Nanobody recognition of a Panacea domain protein

The target was an antitoxin SocA-like Panacea domain-containing protein from Acetobacter: MADVKEVAKWFLAAVDRQSGEAITHLKLQKLIYYAQAWYLALEKQALFPDHLEAWAHGPVCRAVYETYRDYGWDALPAPDDGIDLLQCEIDHLEMVMDAYGDMSAKKLEHLTHREEPWMEARGDLPAEARCNKKISQSTMASFYTQVYQSAQADG

The starting nanobody, numbered sequentially along its chain: QVQLQESGGGLVQAGGSLRLSCTTSGLSYTPNTRSWFRQAPGEEREFVGAIRWIIGNTDYADSVKGRFTISRDNAKNTFYLQMNSLKTEDTAVYYCAARKYRRISRERKYEYWGQGTQVTVSS

Here is the predicted structure of the unmutated complex.
Amino acid sequence: MADVKEVAKWFLAAVDRQSGEAITHLKLQKLIYYAQAWYLALEKQALFPDHLEAWAHGPVCRAVYETYRDYGWDALPAPDDGIDLLQCEIDHLEMVMDAYGDMSAKKLEHLTHREEPWMEARGDLPAEARCNKKISQSTMASFYTQVYQSAQADG
Amino acid sequence: QVQLQESGGGLVQAGGSLRLSCTTSGLSYTPNTRSWFRQAPGEEREFVGAIRWIIGNTDYADSVKGRFTISRDNAKNTFYLQMNSLKTEDTAVYYCAARKYRRISRERKYEYWGQGTQVTVSS
């Protein structure tokens, strides 16, 4: 399994800062969520051992939150050290970045709010309610497997 | 070995419809981005539209929005370009392409290309 902090650093390094692109904590958390979700669906195992919690603004990994909380809403910096990931893990993160990386943090938040894994963990809670319930990995695996199998754009 | 093969090109009258297919071999859910490009004589190759294989979302060039639709069939490893309300300016050689996840370089190079299929729209 990968260290989720190395996954976070990979996404921070992937941002093309010389073109003026930036990444916020909110966007980083959504990319980390989709990295785990699609690994569970496609590789049938967790990418990292940490759980995602169903916070009001979408899924959050607490370990990553604690690492970057002091930046608030500001852009996150590029990592200043090496990244320790296997090539198969990097290949997966590149796919996630290709699929989701052009979406805004708000678009990604909205997307997670309409998907079963986050909704299931929230239950009947109001949209703005504080919540730290764990998002079910089995629901993540089954939901995104169904998305992959049913993705015929001709609807 | 990865191979892409277009089919379905031909001659069609303006206002008509045509569906192109691109069958891929040696691919599964990666490369994630699959696209259609076109090139008219004397012009540069232009982007038509793309589909993200995993999630199924699509993007289109402004010139074709509302008229062209991209879809896929995972079981057949095939994606399609449905072209409606065709205009004479849609006449071109149409190519399917796929790219690997080279986001870090910010170059959107497509690594795999088909040989092209001619679409001719007559007035």

All structures were modelled, and every binding outcome was a prediction rather than a measurement.

The first mutant, p.Arg106Leu, replaced a CDR3 arginine that lay against target Asp16 and formed a salt bridge with it. Computed binding went down. No reliable pose emerged, perhaps because leucine offered the acidic loop neither charge nor side-chain hydrogen bonds.

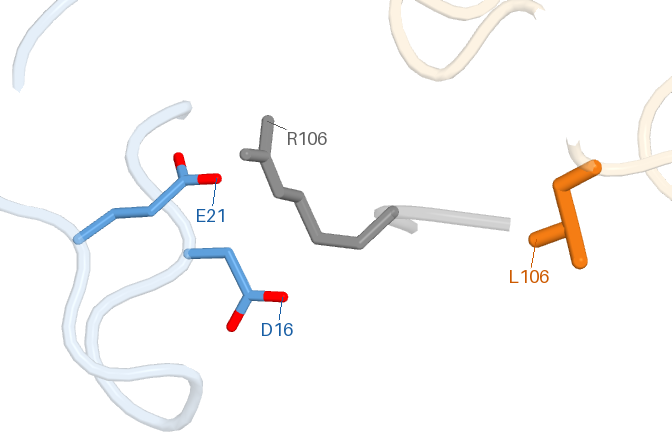
p.Arg106Leu overlaid on the earlier pose near target Asp16 and Glu21, with the old side chain gray, the new one orange and target residues blue. Dashes in these pictures mark polar contacts in a single prediction; the text follows the consensus of the predictions, so the two can differ.

In CDR2, p.Asn57Leu altered a residue that only grazed target Met103. It was predicted to strengthen binding and became the current lead. Leucine also just brushed Met103, but binder Tyr101 gained contacts with target Trp10 and Ala14, and binder Asn32 with target Asp98, suggesting an indirect benefit.

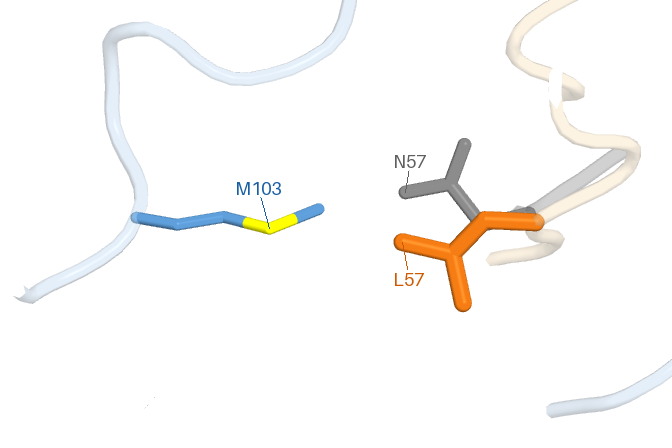
p.Asn57Leu beside target Met103.

Next door, p.Thr58Phe replaced a threonine with no lasting target contact. The change was predicted to be tolerated, without advantage, and was not kept. The ring found no steady partner either, and gains and losses elsewhere apparently balanced.

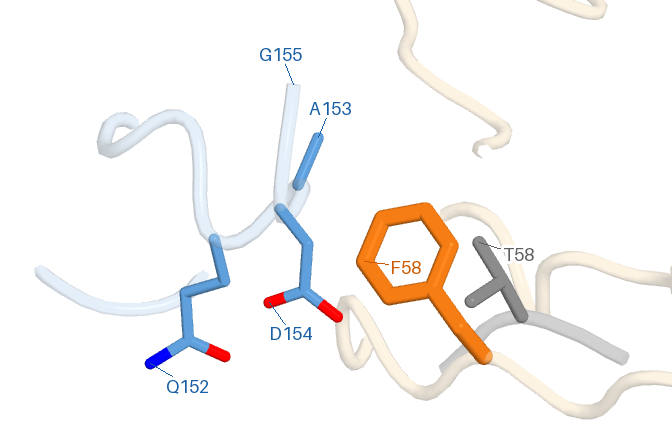
p.Thr58Phe with target Gln152, Ala153, Asp154 and Gly155.

The mutant p.Ser28Ala+p.Trp53Gly changed a CDR1 serine whose backbone hydrogen-bonded to target Tyr148 and a CDR2 tryptophan that skimmed the same residue. The pair was predicted to weaken binding. The nanobody shifted, Ala28 lacked that bond, Gly53 scarcely reached target Asp98, and binder Tyr29 left target Leu42, Glu43 and Tyr148. Neither change could be blamed alone.

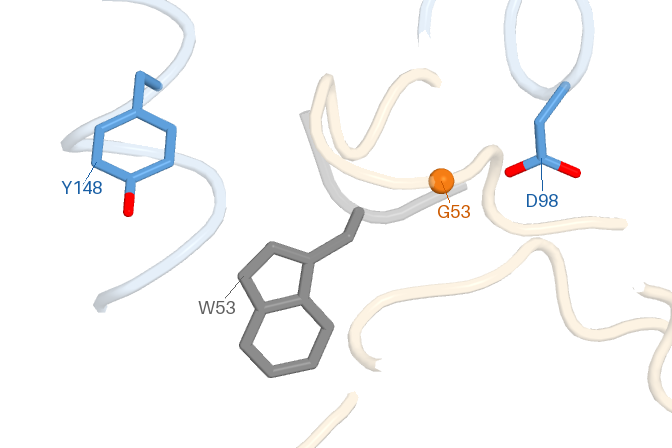
p.Trp53Gly with target Asp98 and Tyr148.

With p.Pro31Gly+p.Trp53Val, the same tryptophan was replaced along with a CDR1 proline that had no steady contact. Computed binding went up, and this became the current lead. The pose moved, leaving Val53 without a partner and Gly31 lightly touching target Asp98, to which the binder's Asn32 backbone now bonded. Binder Tyr29 again lost its contacts, so neither they nor the tryptophan seemed essential. Glycine's flexibility may have helped CDR1 settle, though its effect was not isolated.

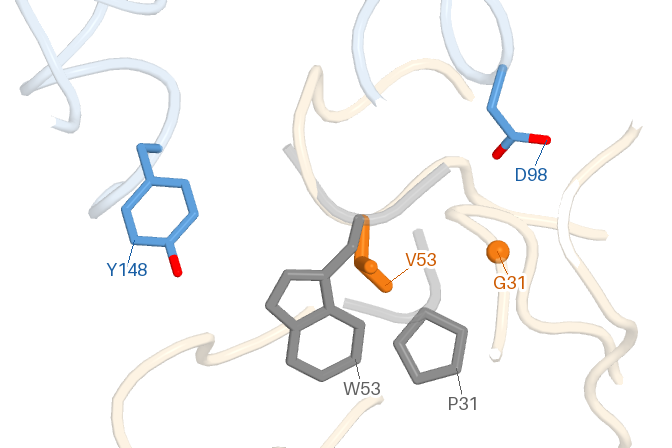
p.Pro31Gly+p.Trp53Val with target Asp98 and Tyr148.

In CDR3, p.Arg102Tyr removed an arginine that formed a salt bridge with target Glu21 and a backbone hydrogen bond to target Asp98. It was predicted to be severely damaging. Tyrosine lay against target Met97, Gly101 and Asp102, but the pose shifted and framework Arg72 and Asn74 lost their bonds to the target backbone. The new packing probably could not replace a positive charge on this acidic surface.

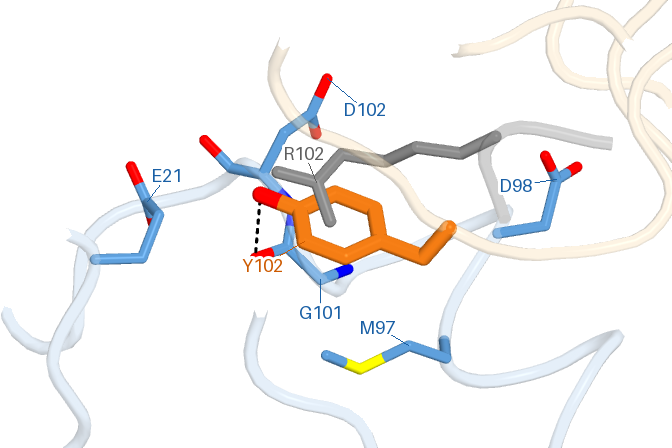
p.Arg102Tyr among target Glu21, Met97, Asp98, Gly101 and Asp102.

The change p.Thr58Asn addressed a threonine that, in the current lead, bonded to the backbone of target Asp154 through both side chain and main chain. Computed binding fell sharply. Asparagine held neither bond, and the nanobody moved. Polarity alone seemed insufficient, with threonine's short, branched shape probably positioning the bonds.

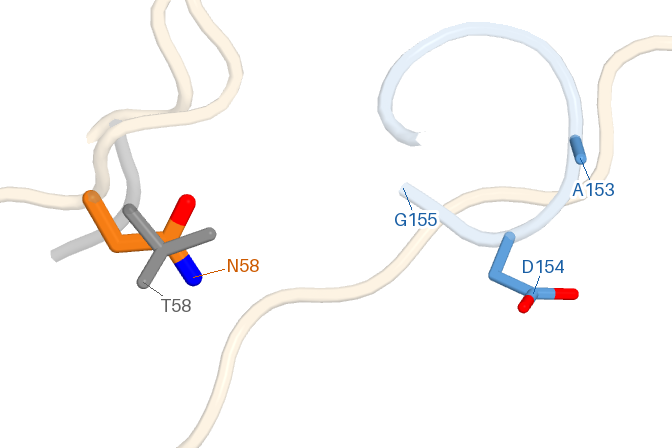
p.Thr58Asn with target Ala153, Asp154 and Gly155.

Nearby, p.Gly56Asp replaced a CDR2 glycine joined to target Asp154 by a backbone hydrogen bond. This was predicted to diminish binding greatly. The model gave no dependable pose, and a side chain may have crowded this close approach while bringing two negative charges together.

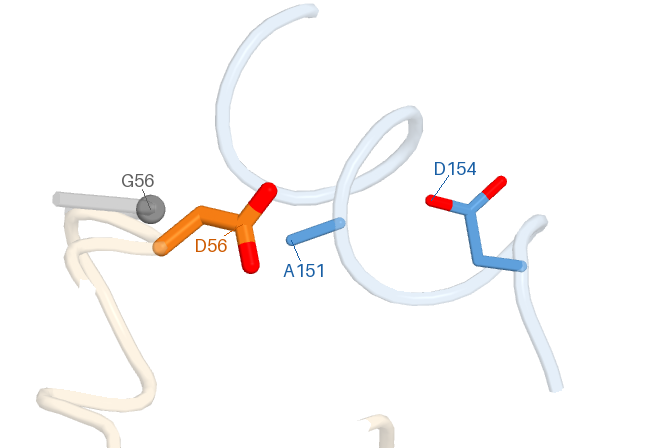
p.Gly56Asp with target Ala151 and Asp154.

In p.Ile55Thr+p.Arg108Ala, the CDR2 isoleucine had nestled against target Trp38, Ala99 and Tyr100, whereas the CDR3 arginine had only brushed target Asp102. Computed binding dropped steeply. The complex could not be placed with confidence. Smaller, polar threonine plausibly suited the aromatic patch poorly, although the lost charge could also have mattered.

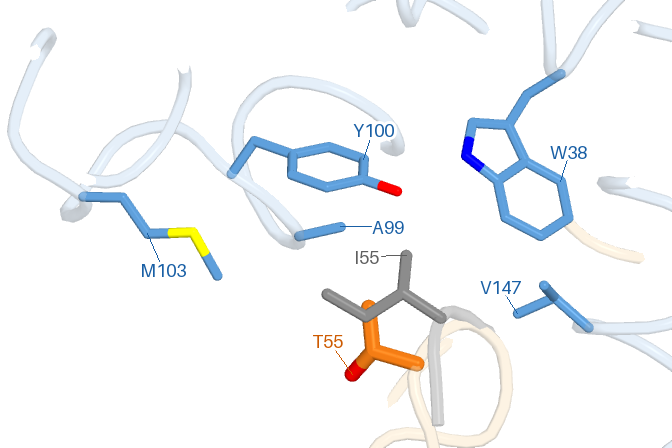
p.Ile55Thr with target Trp38, Ala99, Tyr100, Met103 and Val147.

Two arginines changed in p.Arg52Gly+p.Arg102Lys. Arg52, in CDR2, had paired with target Asp102 and bonded to the target's Ala99 backbone, while binder Arg102 had engaged target Glu21 and Asp98. The mutant was predicted to weaken binding greatly. Neither replacement kept a steady contact in the shifted pose. Lysine preserved charge but lacked arginine's broad hydrogen-bonding group, though losing Arg52 might alone have explained the result.

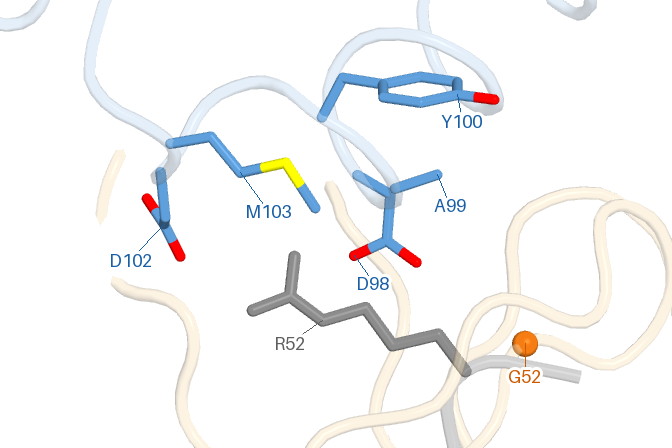
p.Arg52Gly with target Asp98, Ala99, Tyr100, Asp102 and Met103.

The mutant p.Arg52Leu+p.Arg103Trp removed the same CDR2 arginine and one in CDR3 that rested on target Trp10, Ala14 and Glu94, forming a salt bridge with the last. It was predicted to be highly damaging. No convincing pose remained, consistent with exchanging two charge pairs for hydrophobic bulk.

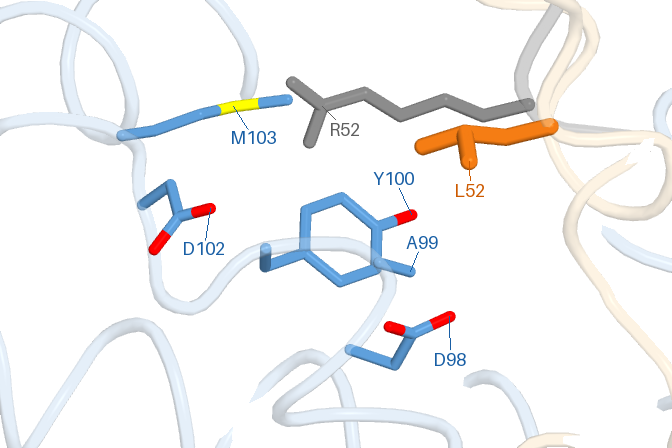
p.Arg52Leu with target Asp98, Ala99, Tyr100, Asp102 and Met103.

In p.Ile54Leu+p.Arg102Tyr, a CDR2 isoleucine touching target Trp38, Met95 and Tyr148 was changed along with the arginine that engaged target Glu21 and Asp98. Computed binding went down. The pose shifted and binder Tyr102 had no steady partner, but Leu54 kept all three contacts and added target Ala99. The decline was milder than with p.Arg102Tyr alone, hinting that leucine fitted this hydrophobic patch better.

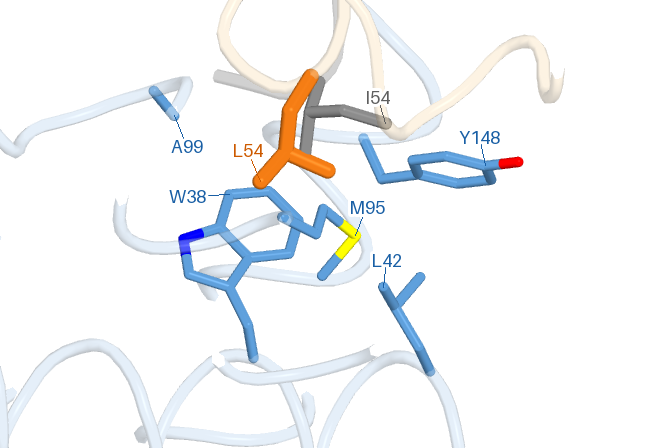
p.Ile54Leu with target Trp38, Leu42, Met95, Ala99 and Tyr148.

The change p.Thr58Phe was then repeated in the current lead, where the threonine bonded to target Asp154. This time it was predicted to diminish binding sharply. No trustworthy pose was found. A ring tolerated at an unengaged position apparently became disruptive once that position lay against the target backbone.

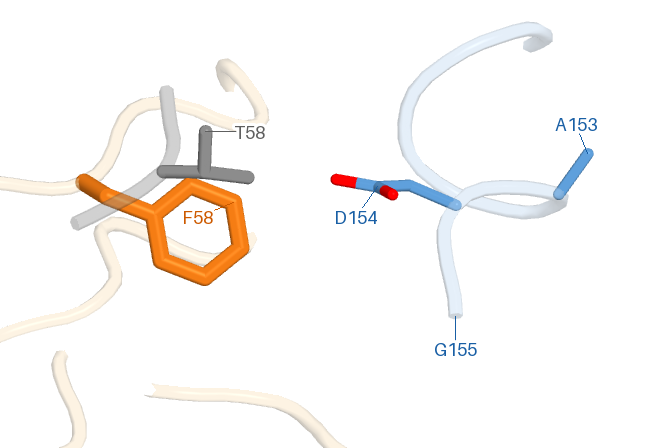
p.Thr58Phe with target Ala153, Asp154 and Gly155.

The pair p.Gly31Pro+p.Arg52His restored proline where glycine grazed target Asp98 and replaced the arginine holding target Ala99 and Asp102. Computed binding went far down. Pro31 made no lasting contact, and His52 touched target Met95, Asp98 and Ala99 without a salt bridge, while binder Ile54 slid off target Trp38 and Tyr148. Short, largely neutral histidine probably anchored CDR2 poorly, though proline may have contributed.

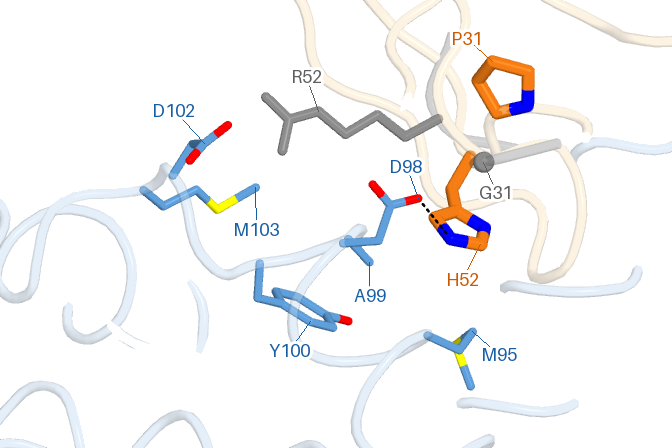
p.Gly31Pro+p.Arg52His with target Met95, Asp98, Ala99, Tyr100, Asp102 and Met103.

With p.Arg52Ile+p.Thr58Asp, CDR2 exchanged the residues that bonded to target Ala99, Asp102 and Asp154. The combination was predicted to be very damaging. Its placement was uncertain, plausibly because it removed a positive charge and added a negative one near target aspartates.

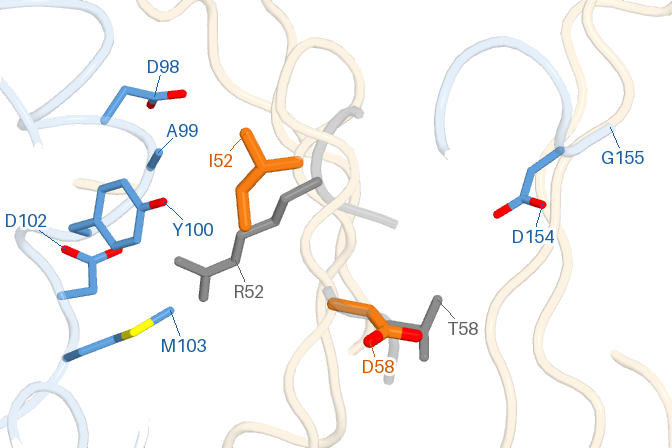
p.Arg52Ile+p.Thr58Asp with target Asp98, Ala99, Tyr100, Asp102, Met103, Asp154 and Gly155.

The mutant p.Arg52Met+p.Gly56His changed that arginine again, with the glycine bonded to target Asp154. A large fall in computed binding followed. No pose was well defined. Methionine offered length without charge, and histidine may have crowded the backbone contact.

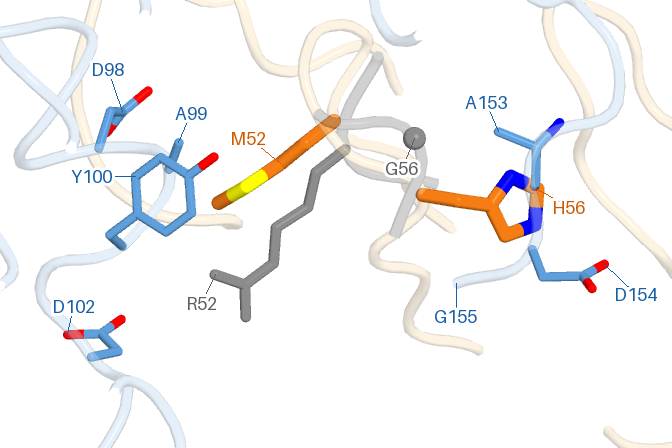
p.Arg52Met+p.Gly56His with target Asp98, Ala99, Tyr100, Asp102, Ala153, Asp154 and Gly155.

In p.Thr30Lys+p.Ile54Leu, a CDR1 threonine without steady contacts changed together with the isoleucine on target Trp38, Met95 and Tyr148. The pair was predicted to boost binding greatly and became the current lead. Lys30 lay against target Leu42 and Tyr148, bonding to the latter through its own backbone, while Leu54 again added target Ala99. Binder Thr33 and Arg99 gained hydrogen bonds to target Asp98. Lysine's long hydrocarbon stem and leucine's different branching probably covered the hydrophobic patch more fully, but their shares were not separated.

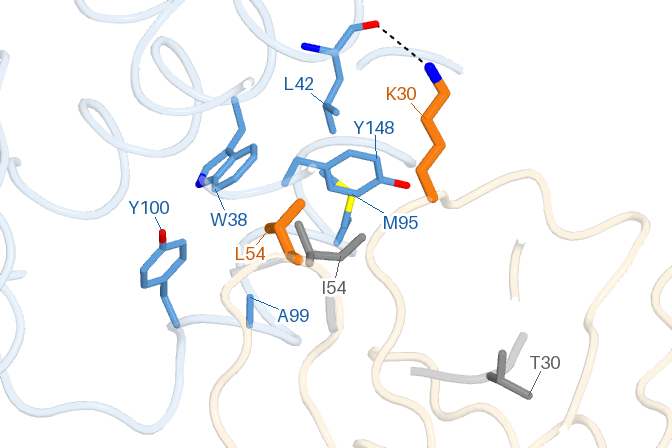
p.Thr30Lys+p.Ile54Leu with target Trp38, Leu42, Met95, Ala99, Tyr100 and Tyr148.

The best design, p.Thr30Lys+p.Pro31Gly+p.Trp53Val+p.Ile54Leu+p.Asn57Leu, had a confidently modelled interface and was predicted to bind far better than the start: QVQLQESGGGLVQAGGSLRLSCTTSGLSYKGNTRSWFRQAPGEEREFVGAIRVLIGLTDYADSVKGRFTISRDNAKNTFYLQMNSLKTEDTAVYYCAARKYRRISRERKYEYWGQGTQVTVSS

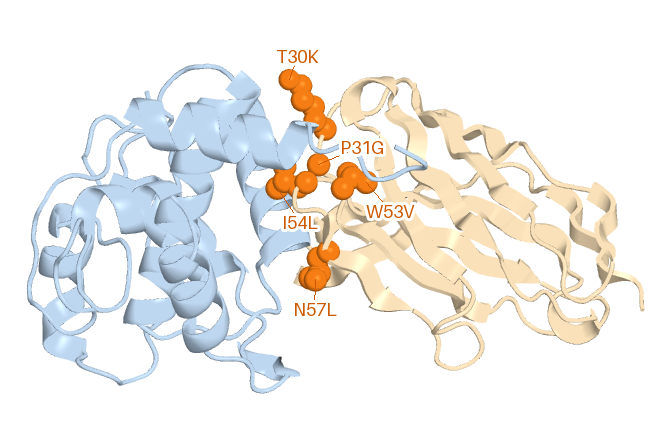
The final complex, with the target pale blue, the binder pale orange and side chains differing from the start as orange spheres.

The predictions favored nonpolar packing over target Trp38, Leu42, Met95, Ala99, Tyr100 and Tyr148, supplied by binder Leu54, Ile55 and the stem of Lys30. They also favored arginines facing the acidic surface: binder Arg52 at target Asp102, binder Arg99 at target Asp98, binder Arg102 and Arg103 near target Glu94, and binder Arg106 beside target Asp16. Binder Tyr101 covered target Trp10 and Ala14, Thr33 supplied hydrogen bonds to the target's Asp98, and framework Arg72 and Asn74 held the target backbone at Val147, Tyr148 and Ser150.

The predictions disfavored neutral replacements for binder Arg102 and Arg106, and every mutant lacking Arg52 fared much worse, although that residue was never changed alone. They also argued against bulky or acidic residues at binder positions 56 and 58 when CDR2 lay against target Asp154. Glycine and threonine were preferred there, even though those bonds were not among the final model's main contacts.